# An antibody Fv against a YiiX/YebB-like hydrolase

The target was a cysteine hydrolase of the YiiX/YebB-like N1pC/P60 family, from Prevotellaceae. The site of interest spanned strands, loops and neighbouring helices, with a mix of hydrophobic and polar side chains.

Target sequence: MSLSDSVAWQSGDLIFRTGTSLESRLVTEFGGNRLTHVGILVHSPGGWLVVHAATGEDEGNTDSVKCEMVRSFACGDRCKSVKVVHVSCDTAVTQRAVRFALQQIGKPFDADFDITDTTKYYCTELVWQAYRHQHVDLSHGRRHHIQLLGLKKTCILPADLLP

Starting Fv: VH: EVQLVQSGAEVKKPGSSVKVSCKASGGSFRNSTISWVRQAPGQGLEWMGVILPINGDTDYAQKFQGRVTITADESTSTAYMELSSLRSEDTAVYYCARSLLENWYTYYDYWGQGTLVTVSS VL: NFMLTQPHSVSESPGKTVTISCTRSSGDIGSSNVQWYQQRPGSAPTTVIYRNGKRPSGVPDRFSGSIDSSSNSASLTISGLKTEDEADYYCQSADDSSFNAVFGGGTKLTVL

The two are predicted to dock like this:
Amino acid sequence: MSLSDSVAWQSGDLIFRTGTSLESRLVTEFGGNRLTHVGILVHSPGGWLVVHAATGEDEGNTDSVKCEMVRSFACGDRCKSVKVVHVSCDTAVTQRAVRFALQQIGKPFDADFDITDTTKYYCTELVWQAYRHQHVDLSHGRRHHIQLLGLKKTCILPADLLP
Amino acid sequence: EVQLVQSGAEVKKPGSSVKVSCKASGGSFRNSTISWVRQAPGQGLEWMGVILPINGDTDYAQKFQGRVTITADESTSTAYMELSSLRSEDTAVYYCARSLLENWYTYYDYWGQGTLVTVSS
Amino acid sequence: NFMLTQPHSVSESPGKTVTISCTRSSGDIGSSNVQWYQQRPGSAPTTVIYRNGKRPSGVPDRFSGSIDSSSNSASLTISGLKTEDEADYYCQSADDSSFNAVFGGGTKLTVL
Repeated sequence: MSLSDSVAWQSGDLIFRTGTSLESRLVTEFGGNRLTHVGILVHSPGGWLVVHAATGEDEGNTDSVKCEMVRSFACGDRCKSVKVVHVSCDTAVTQRAVRFALQQIGKPFDADFDITDTTKYYCTELVWQAYRHQHVDLSHGRRHHIQLLGLKKTCILPADLLP
Repeated sequence: EVQLVQSGAEVKKPGSSVKVSCKASGGSFRNSTISWVRQAPGQGLEWMGVILPINGDTDYAQKFQGRVTITADESTSTAYMELSSLRSEDTAVYYCARSLLENWYTYYDYWGQGTLVTVSS
Repeated sequence: NFMLTQPHSVSESPGKTVTISCTRSSGDIGSSNVQWYQQRPGSAPTTVIYRNGKRPSGVPDRFSGSIDSSSNSASLTISGLKTEDEADYYCQSADDSSFNAVFGGGTKLTVL
């Protein structure tokens, strides 16, 4: 998607990307789809921002929840394409979801992919929890079950947040 | 009630620097953008740059890149704009302006009172 | 990188309607939202229109905004003009490629 379509965007919309990050390889390898990262759009007079749980592959940042310009989110070798998806719910719900996501900035990235640990977030988990706290389950119960080195894990992948 | 209160007027010599403060009260500082906009006498508004206090990220207009530094101190809810290598054409009223990320606002909902910086020899 | 061009001044009588244009030099006016700010002498600006045509709380509905893709411009329209509307008006948009806010040159509205 071209950034020129941003006039149709709304705060609270989801923005997805594909890429070649370490997180991207894990998600792509086990999820079988090309969407490797997701964040929440937030509008300002100077343009669009993204709140997301970022990996250390993002230049100049630690693995944490952060807010950055869409240009940076969509930039360079980390991103092949972007997709924006509107969340169909009341404006008040999306506003509270955005507020929730902003409140998580600074929390560390959840490399364990544990949706029950609210002290850390991976990219899908942040978005899912922001809306789940507003009683909207973007996953519609969808889960992926993976096994790494004899350990079973259940996670939500970026494509699980698509309508 | 949200207020943005700026530091007082300054008279500066060419080649020096100025640092203008903008203290926010009565509202969220962390979840906002703070932009700096200047207005030369009889002229229009000119955007200089922005800071996101939540993580300290900045962006600057190309015209001011290398001369302007915008910072924020979350503990005092204060943003600062420093402009170096001052010239006579930098004489202007300097405004800070806020946009709140939590709302659907796409505009600067509160502005500081402005700070006159006069650059003269 | 683009500019927003406004007429330097406009004037009109109380009770009448005035339209202030804001023309984008490159790229599509519709690619970013347009805001309009009012500035009275000696005061900081205040917002009268955001997201092309929405009004903040407290702004009378005689203020309206629109965009026009064919002329690549935005317009602020003030109907039922009052003497208190005499002010400078600025359009503002964003350059998403650089995260810069861009202001128009401003229009002085005189109410005669």

Every structure and binding outcome here came from computational prediction, and none from an assay. Antibody residues carry the label VH or VL, and unlabelled residues belong to the target. Numbering runs sequentially along each chain. Each trial was built on, and compared with, the best design so far, called the reference.

## The light chain's third loop

Trial 1 introduced VL p.Ser98Tyr into CDR-L3. The starting Fv had no reliable docking arrangement, so the serine's contacts were unknown. Predicted affinity rose, and the variant became the reference. The tyrosine only grazed Gly46 and Arg71, too little contact to explain the gain.

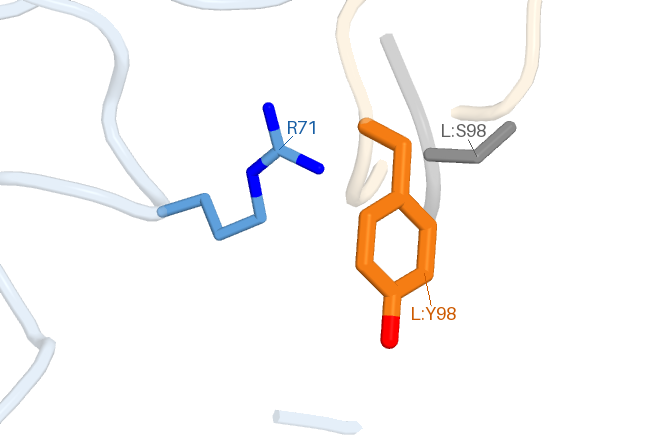
VL p.Ser98Tyr near Arg71, with the old binder overlaid on the new pose (old side chain gray, new orange, target residues blue). In every panel, a dashed line is a polar contact in that particular model; the text goes by what most predictions agree on, which may be fewer bonds.

Trial 2 combined VL p.Ala94Val and VL p.Phe99Met. The alanine had rested against Gly46, and the phenylalanine against Gly46 through Leu49 and Met69. With this pair predicted affinity rose, and both mutations were kept. Valine met Pro45, Gly47 and Trp48, while methionine lay against Gly47, Trp48, Val70 and Arg71. VL Asn100 lost a backbone hydrogen bond to Gly46, but VH Trp47, VH Val50 and VH Leu52 gained contact with Gly46, Met69 and Cys67, respectively. Together, the mutations may have let both chains sit more snugly.

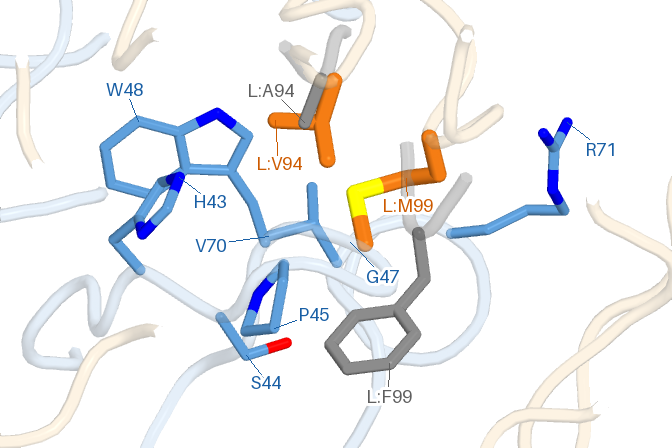
VL p.Ala94Val and VL p.Phe99Met near Pro45, Trp48 and Arg71, with the old binder overlaid on the new pose.

## The loops facing His43, Arg71 and Leu102

Trial 3 paired VH p.Asp59Glu with VH p.Leu101Val. The aspartate in CDR-H2 had formed a salt bridge with Arg71, and the leucine in CDR-H3 had touched Leu102. Predicted affinity fell steeply, and the Fv could not be placed reliably. Both mutations preserved chemical character, suggesting that side-chain reach or shape mattered at one or both positions.

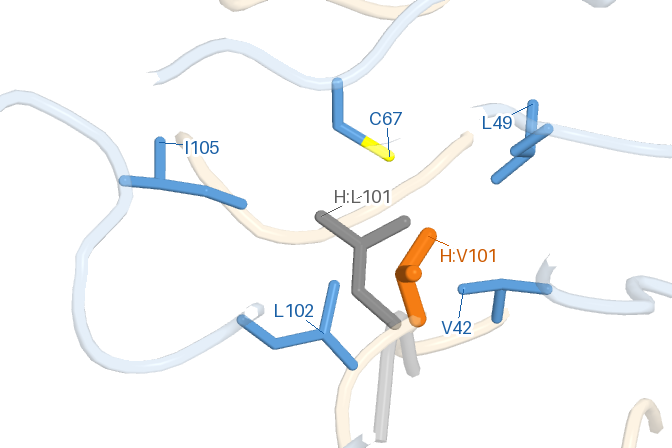
VH p.Leu101Val near Val42, Leu102 and Ile105.

Trial 4 made VL p.Asn33Asp in CDR-L1, where the asparagine had leaned on His43. A large fall in predicted affinity followed, leaving no trustworthy complex. Aspartate has nearly the same shape, so the likely cost was a partly buried charge or the loss of the amide's hydrogen-bond donor.

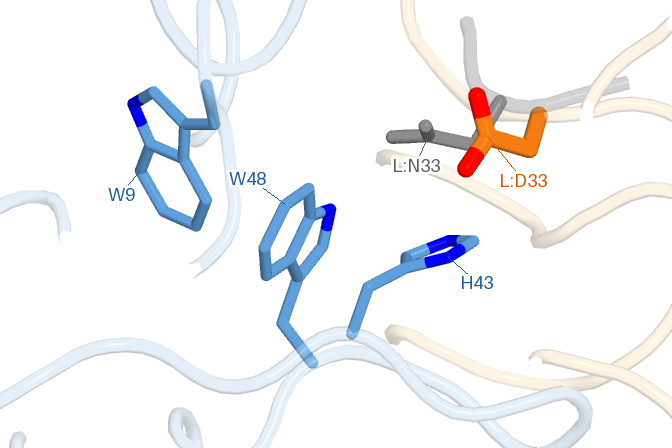
VL p.Asn33Asp near Trp9, His43 and Trp48.

In trial 5, VH p.Ser99Arg replaced a CDR-H3 serine that had sat against Pro45. Predicted affinity dropped sharply, and the docking became uncertain. There was probably too little room beside the proline for a long, charged side chain.

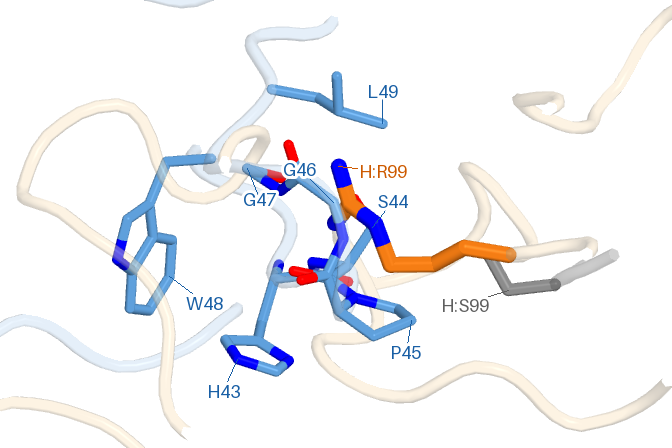
VH p.Ser99Arg beside His43 through Leu49, with the variant overlaid on the earlier pose.

Trial 6 joined VH p.Leu52His to VL p.Asp96Tyr. The leucine had covered Leu49 and Cys67 through Met69, and the aspartate had touched Trp9. Predicted affinity fell far below the reference, with no dependable pose. Polar histidine may have suited the largely hydrophobic patch poorly, or tyrosine may have crowded Trp9.

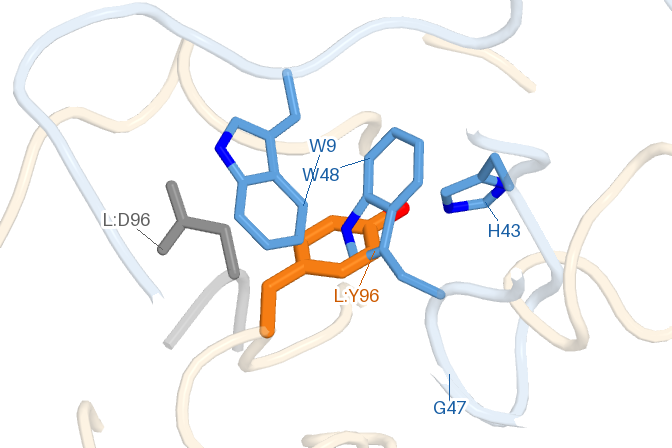
VL p.Asp96Tyr near Trp9 and Trp48, with the variant overlaid on the earlier pose.

Trial 7 carried VH p.Glu102Ile and VH p.Asn103Gly, at CDR-H3 positions that had only brushed the target's Leu102. The fall in predicted affinity was large, and no clear binding mode remained. Such faint contacts did not explain it, though a new hydrophobic side chain and a flexible glycine could have reshaped the loop.

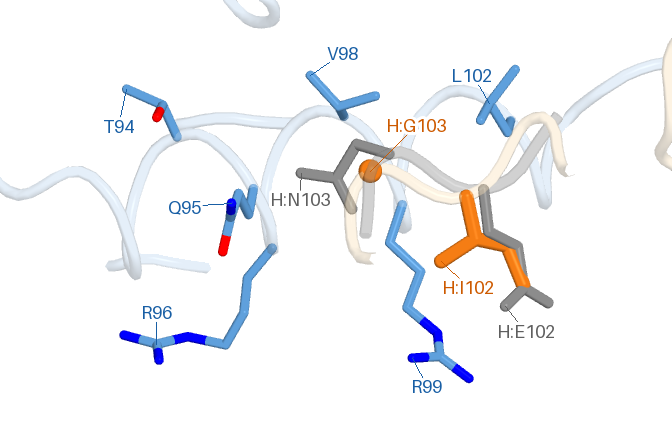
VH p.Glu102Ile and VH p.Asn103Gly near the target's Gln95, Val98 and Leu102.

## Around Pro45, Trp9 and Met69

Trial 8 brought together VL p.Gln92Tyr and VL p.Met99Gln. The original glutamine had hydrogen-bonded to the Pro45 backbone, and the methionine had contacted Gly47, Trp48, Val70 and Arg71. Predicted affinity held about level, and the reference stayed. Tyrosine kept the bond and added packing against Pro45, whereas the new glutamine merely skimmed Arg71. VH Val50 gained Gly46, and VH Asp57 picked up Met69 as VH Leu52 lost it. Gains and losses may have cancelled.

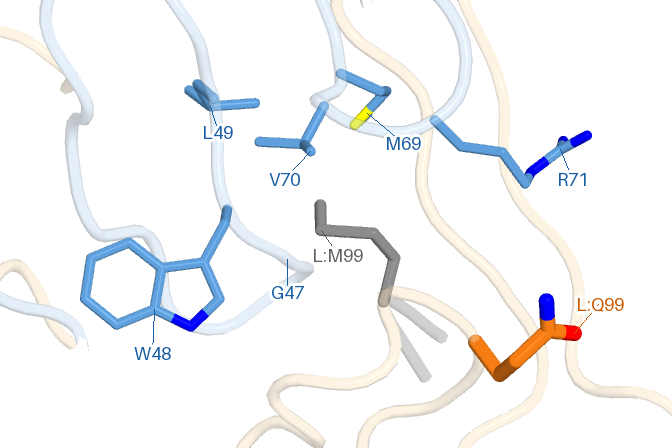
VL p.Met99Gln near Trp48, Val70 and Arg71.

Trial 9 tested VL p.Ser31Ile with VL p.Ser97Phe. The first serine had rested on Ala8, and the second had scarcely reached Leu3. Predicted affinity fell markedly. Phenylalanine packed against Leu3, but isoleucine made only glancing contact with Val7 and Ala8. Bulk at either position may have disturbed the fit along this target loop.

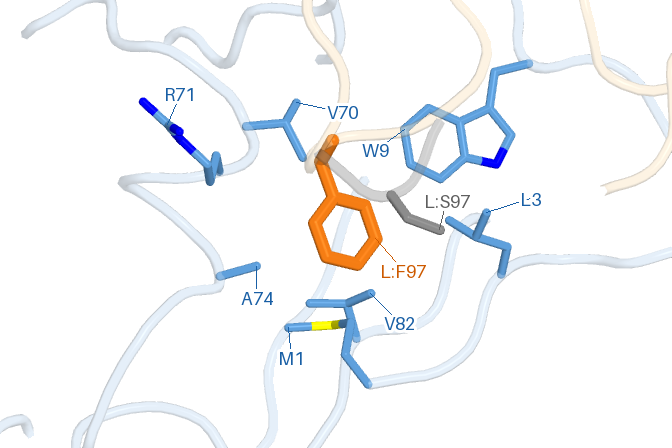
VL p.Ser97Phe near Leu3 and Trp9, with the old binder overlaid on the new pose.

In trial 10, VH p.Leu52Asn accompanied VL p.Asn33Ile. The leucine had spanned Leu49 and Cys67 through Met69, while the asparagine had adjoined His43. This pair sent predicted affinity far down and left the pose unresolved. Lost hydrophobic packing, a lost amide beside His43, or both could have been responsible, consistent with trials 6 and 4.

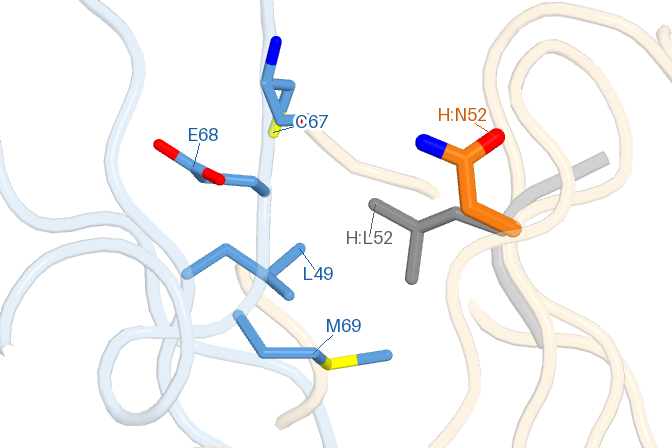
VH p.Leu52Asn near Leu49, Cys67 and Met69, with the variant overlaid on the earlier pose.

Trial 11 combined VH p.Thr106Arg and VL p.Arg51Phe. The threonine had touched His43, while the CDR-L2 arginine had no persistent target contact. Predicted affinity fell heavily, and no reliable contacts could be read. A long arginine may have crowded His43, although an indirect effect of the phenylalanine was also possible.

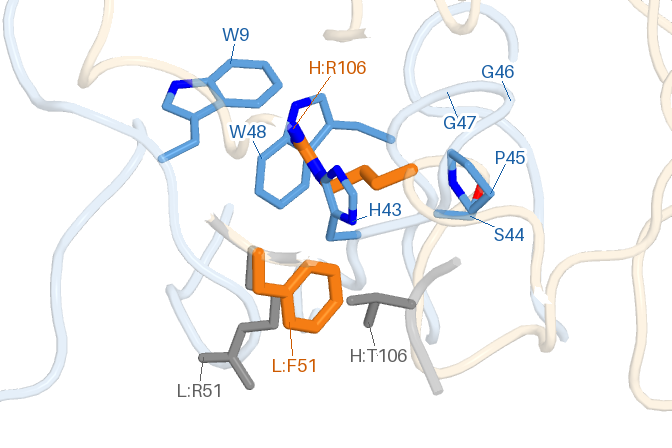
VH p.Thr106Arg and VL p.Arg51Phe near His43 through Trp48, with the variant overlaid on the earlier pose.

Trial 12 introduced VL p.Gly53Asn and VL p.Asp96Ile. The CDR-L2 glycine had made no lasting target contact, and the aspartate had lain against Trp9. Predicted affinity rose, and both mutations entered the reference. The asparagine also lacked a steady partner, but isoleucine packed against Leu3 as well as Trp9. VL Ser31 gained a backbone hydrogen bond with Trp9, VL Ser32 bonded to Trp48, and VH Asp57 met Met69. An aliphatic side chain plausibly suited this hydrophobic patch better than a charged one, though neither mutation was tested alone.

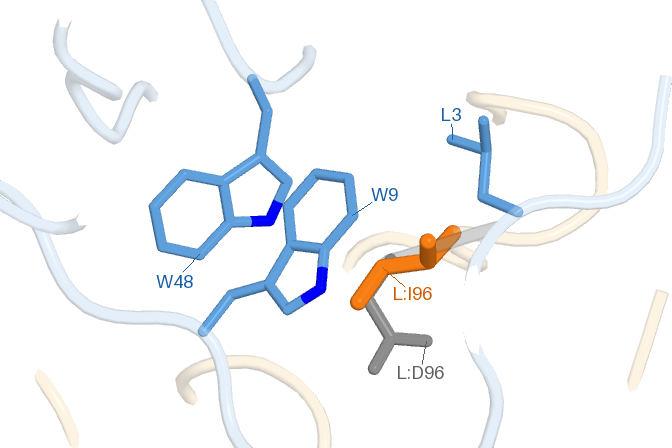
VL p.Asp96Ile near Leu3, Trp9 and Trp48.

## The heavy chain along the target's strands

Trial 13 paired VH p.Thr106Phe with VL p.Ile96Asn. In the new reference, the threonine had hydrogen-bonded to the His43 backbone and touched Ser44, and the isoleucine had covered Leu3 and Trp9. The result was a steep fall in predicted affinity. Phenylalanine contacted Val42, Ser44 and Leu102 but lost the backbone bond. Asparagine kept Trp9, lost Leu3 and bonded to Trp48, which VL Ser32 released. The added contacts apparently could not repay the loss of the hydroxyl, the hydrophobic packing or both.

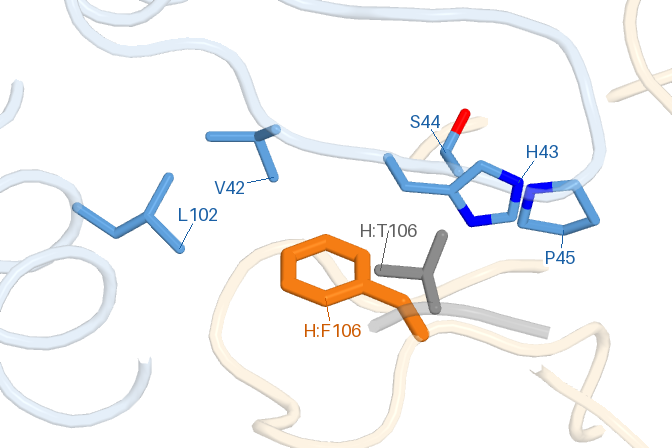
VH p.Thr106Phe near Val42, His43, Ser44 and Leu102.

Trial 14 made VH p.Thr33Val and VH p.Ser99Thr. The CDR-H1 threonine had lightly touched Ser44 and Leu49, and the serine had abutted Pro45. Predicted affinity fell, though less than in trial 13. Both new residues kept the same contacts, which left the decline unexplained.

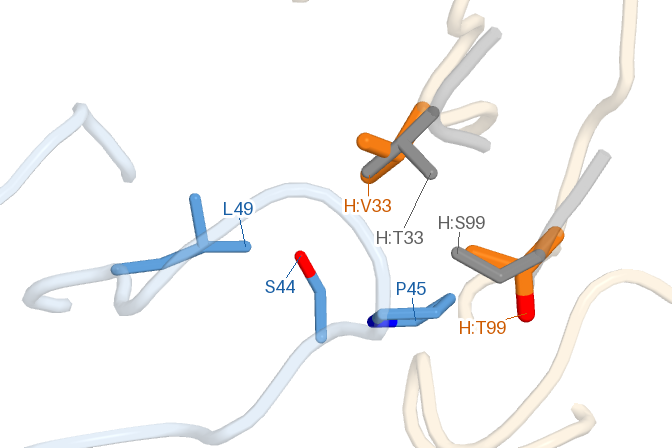
VH p.Thr33Val and VH p.Ser99Thr near Ser44, Pro45 and Leu49.

Trial 15 combined VH p.Asp57Asn and VH p.Tyr108Phe. The aspartate, though close to negatively charged Glu68, had packed against Met69 and hydrogen-bonded to its backbone and to Ser72. The tyrosine had rested on Pro45. Predicted affinity fell sharply. Asparagine touched Glu68 and made neither bond, while phenylalanine retained Pro45. VH Ile54 gained contact with Ile105, and VL Val94 with Pro45. The lost bonds may have outweighed any relief of charge repulsion, but the missing tyrosine hydroxyl could also have contributed.

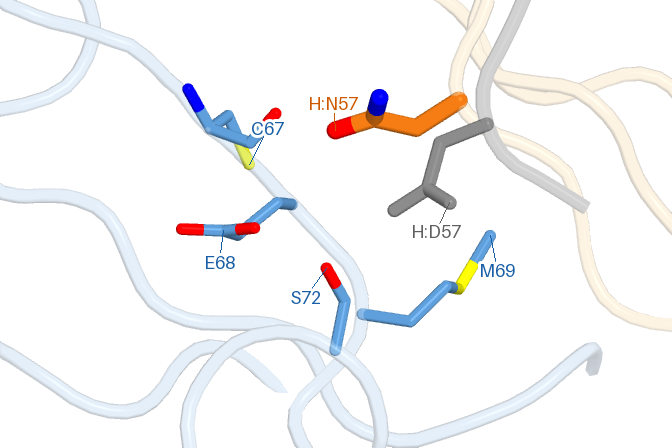
VH p.Asp57Asn near Glu68, Met69 and Ser72.

## The interface as a whole

The best design was the trial 12 variant, with predicted affinity far above the start and a confidently modelled interface. It carried p.Gly53Asn, p.Ala94Val, p.Asp96Ile, p.Ser98Tyr and p.Phe99Met, all in VL.

Final Fv: VH: EVQLVQSGAEVKKPGSSVKVSCKASGGSFRNSTISWVRQAPGQGLEWMGVILPINGDTDYAQKFQGRVTITADESTSTAYMELSSLRSEDTAVYYCARSLLENWYTYYDYWGQGTLVTVSS VL: NFMLTQPHSVSESPGKTVTISCTRSSGDIGSSNVQWYQQRPGSAPTTVIYRNNKRPSGVPDRFSGSIDSSSNSASLTISGLKTEDEADYYCQSVDISYMNAVFGGGTKLTVL

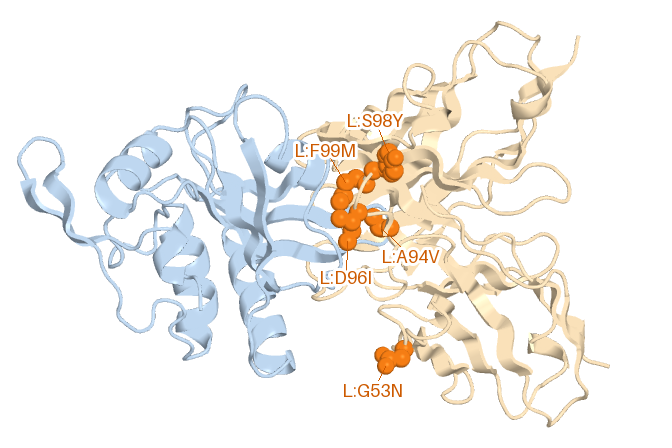
The final complex, with the target pale blue, the binder pale orange and side chains that differ from the start as orange spheres.

The predictions favored a largely hydrophobic CDR-L3: VL Val94 against Gly47 and Trp48, VL Ile96 against Leu3 and Trp9, and VL Met99 against Trp9, Val70 and Arg71, although glutamine was tolerated there alongside VL Tyr92. VL Tyr98, whose backbone bonded to Arg71, was the only mutation shown to help alone.

Around His43 through Pro45, they favored compact, neutral polar residues at VL Asn33, VH Ser99 and VH Thr106. Along Cys67 through Ser72, they favored hydrophobic VH Leu52, hydrogen-bonding VH Asp57 and salt-bridging VH Asp59. VH Trp104, never varied, lay against Ser11, Thr94, Gln95 and Val98.

The clearest things to avoid were a negative charge at VL position 33 and a long, charged side chain at VH position 99. Paired mutations also argued, less directly, against polar residues at VH position 52 and against trading hydrogen bonds for bulk at VH position 106.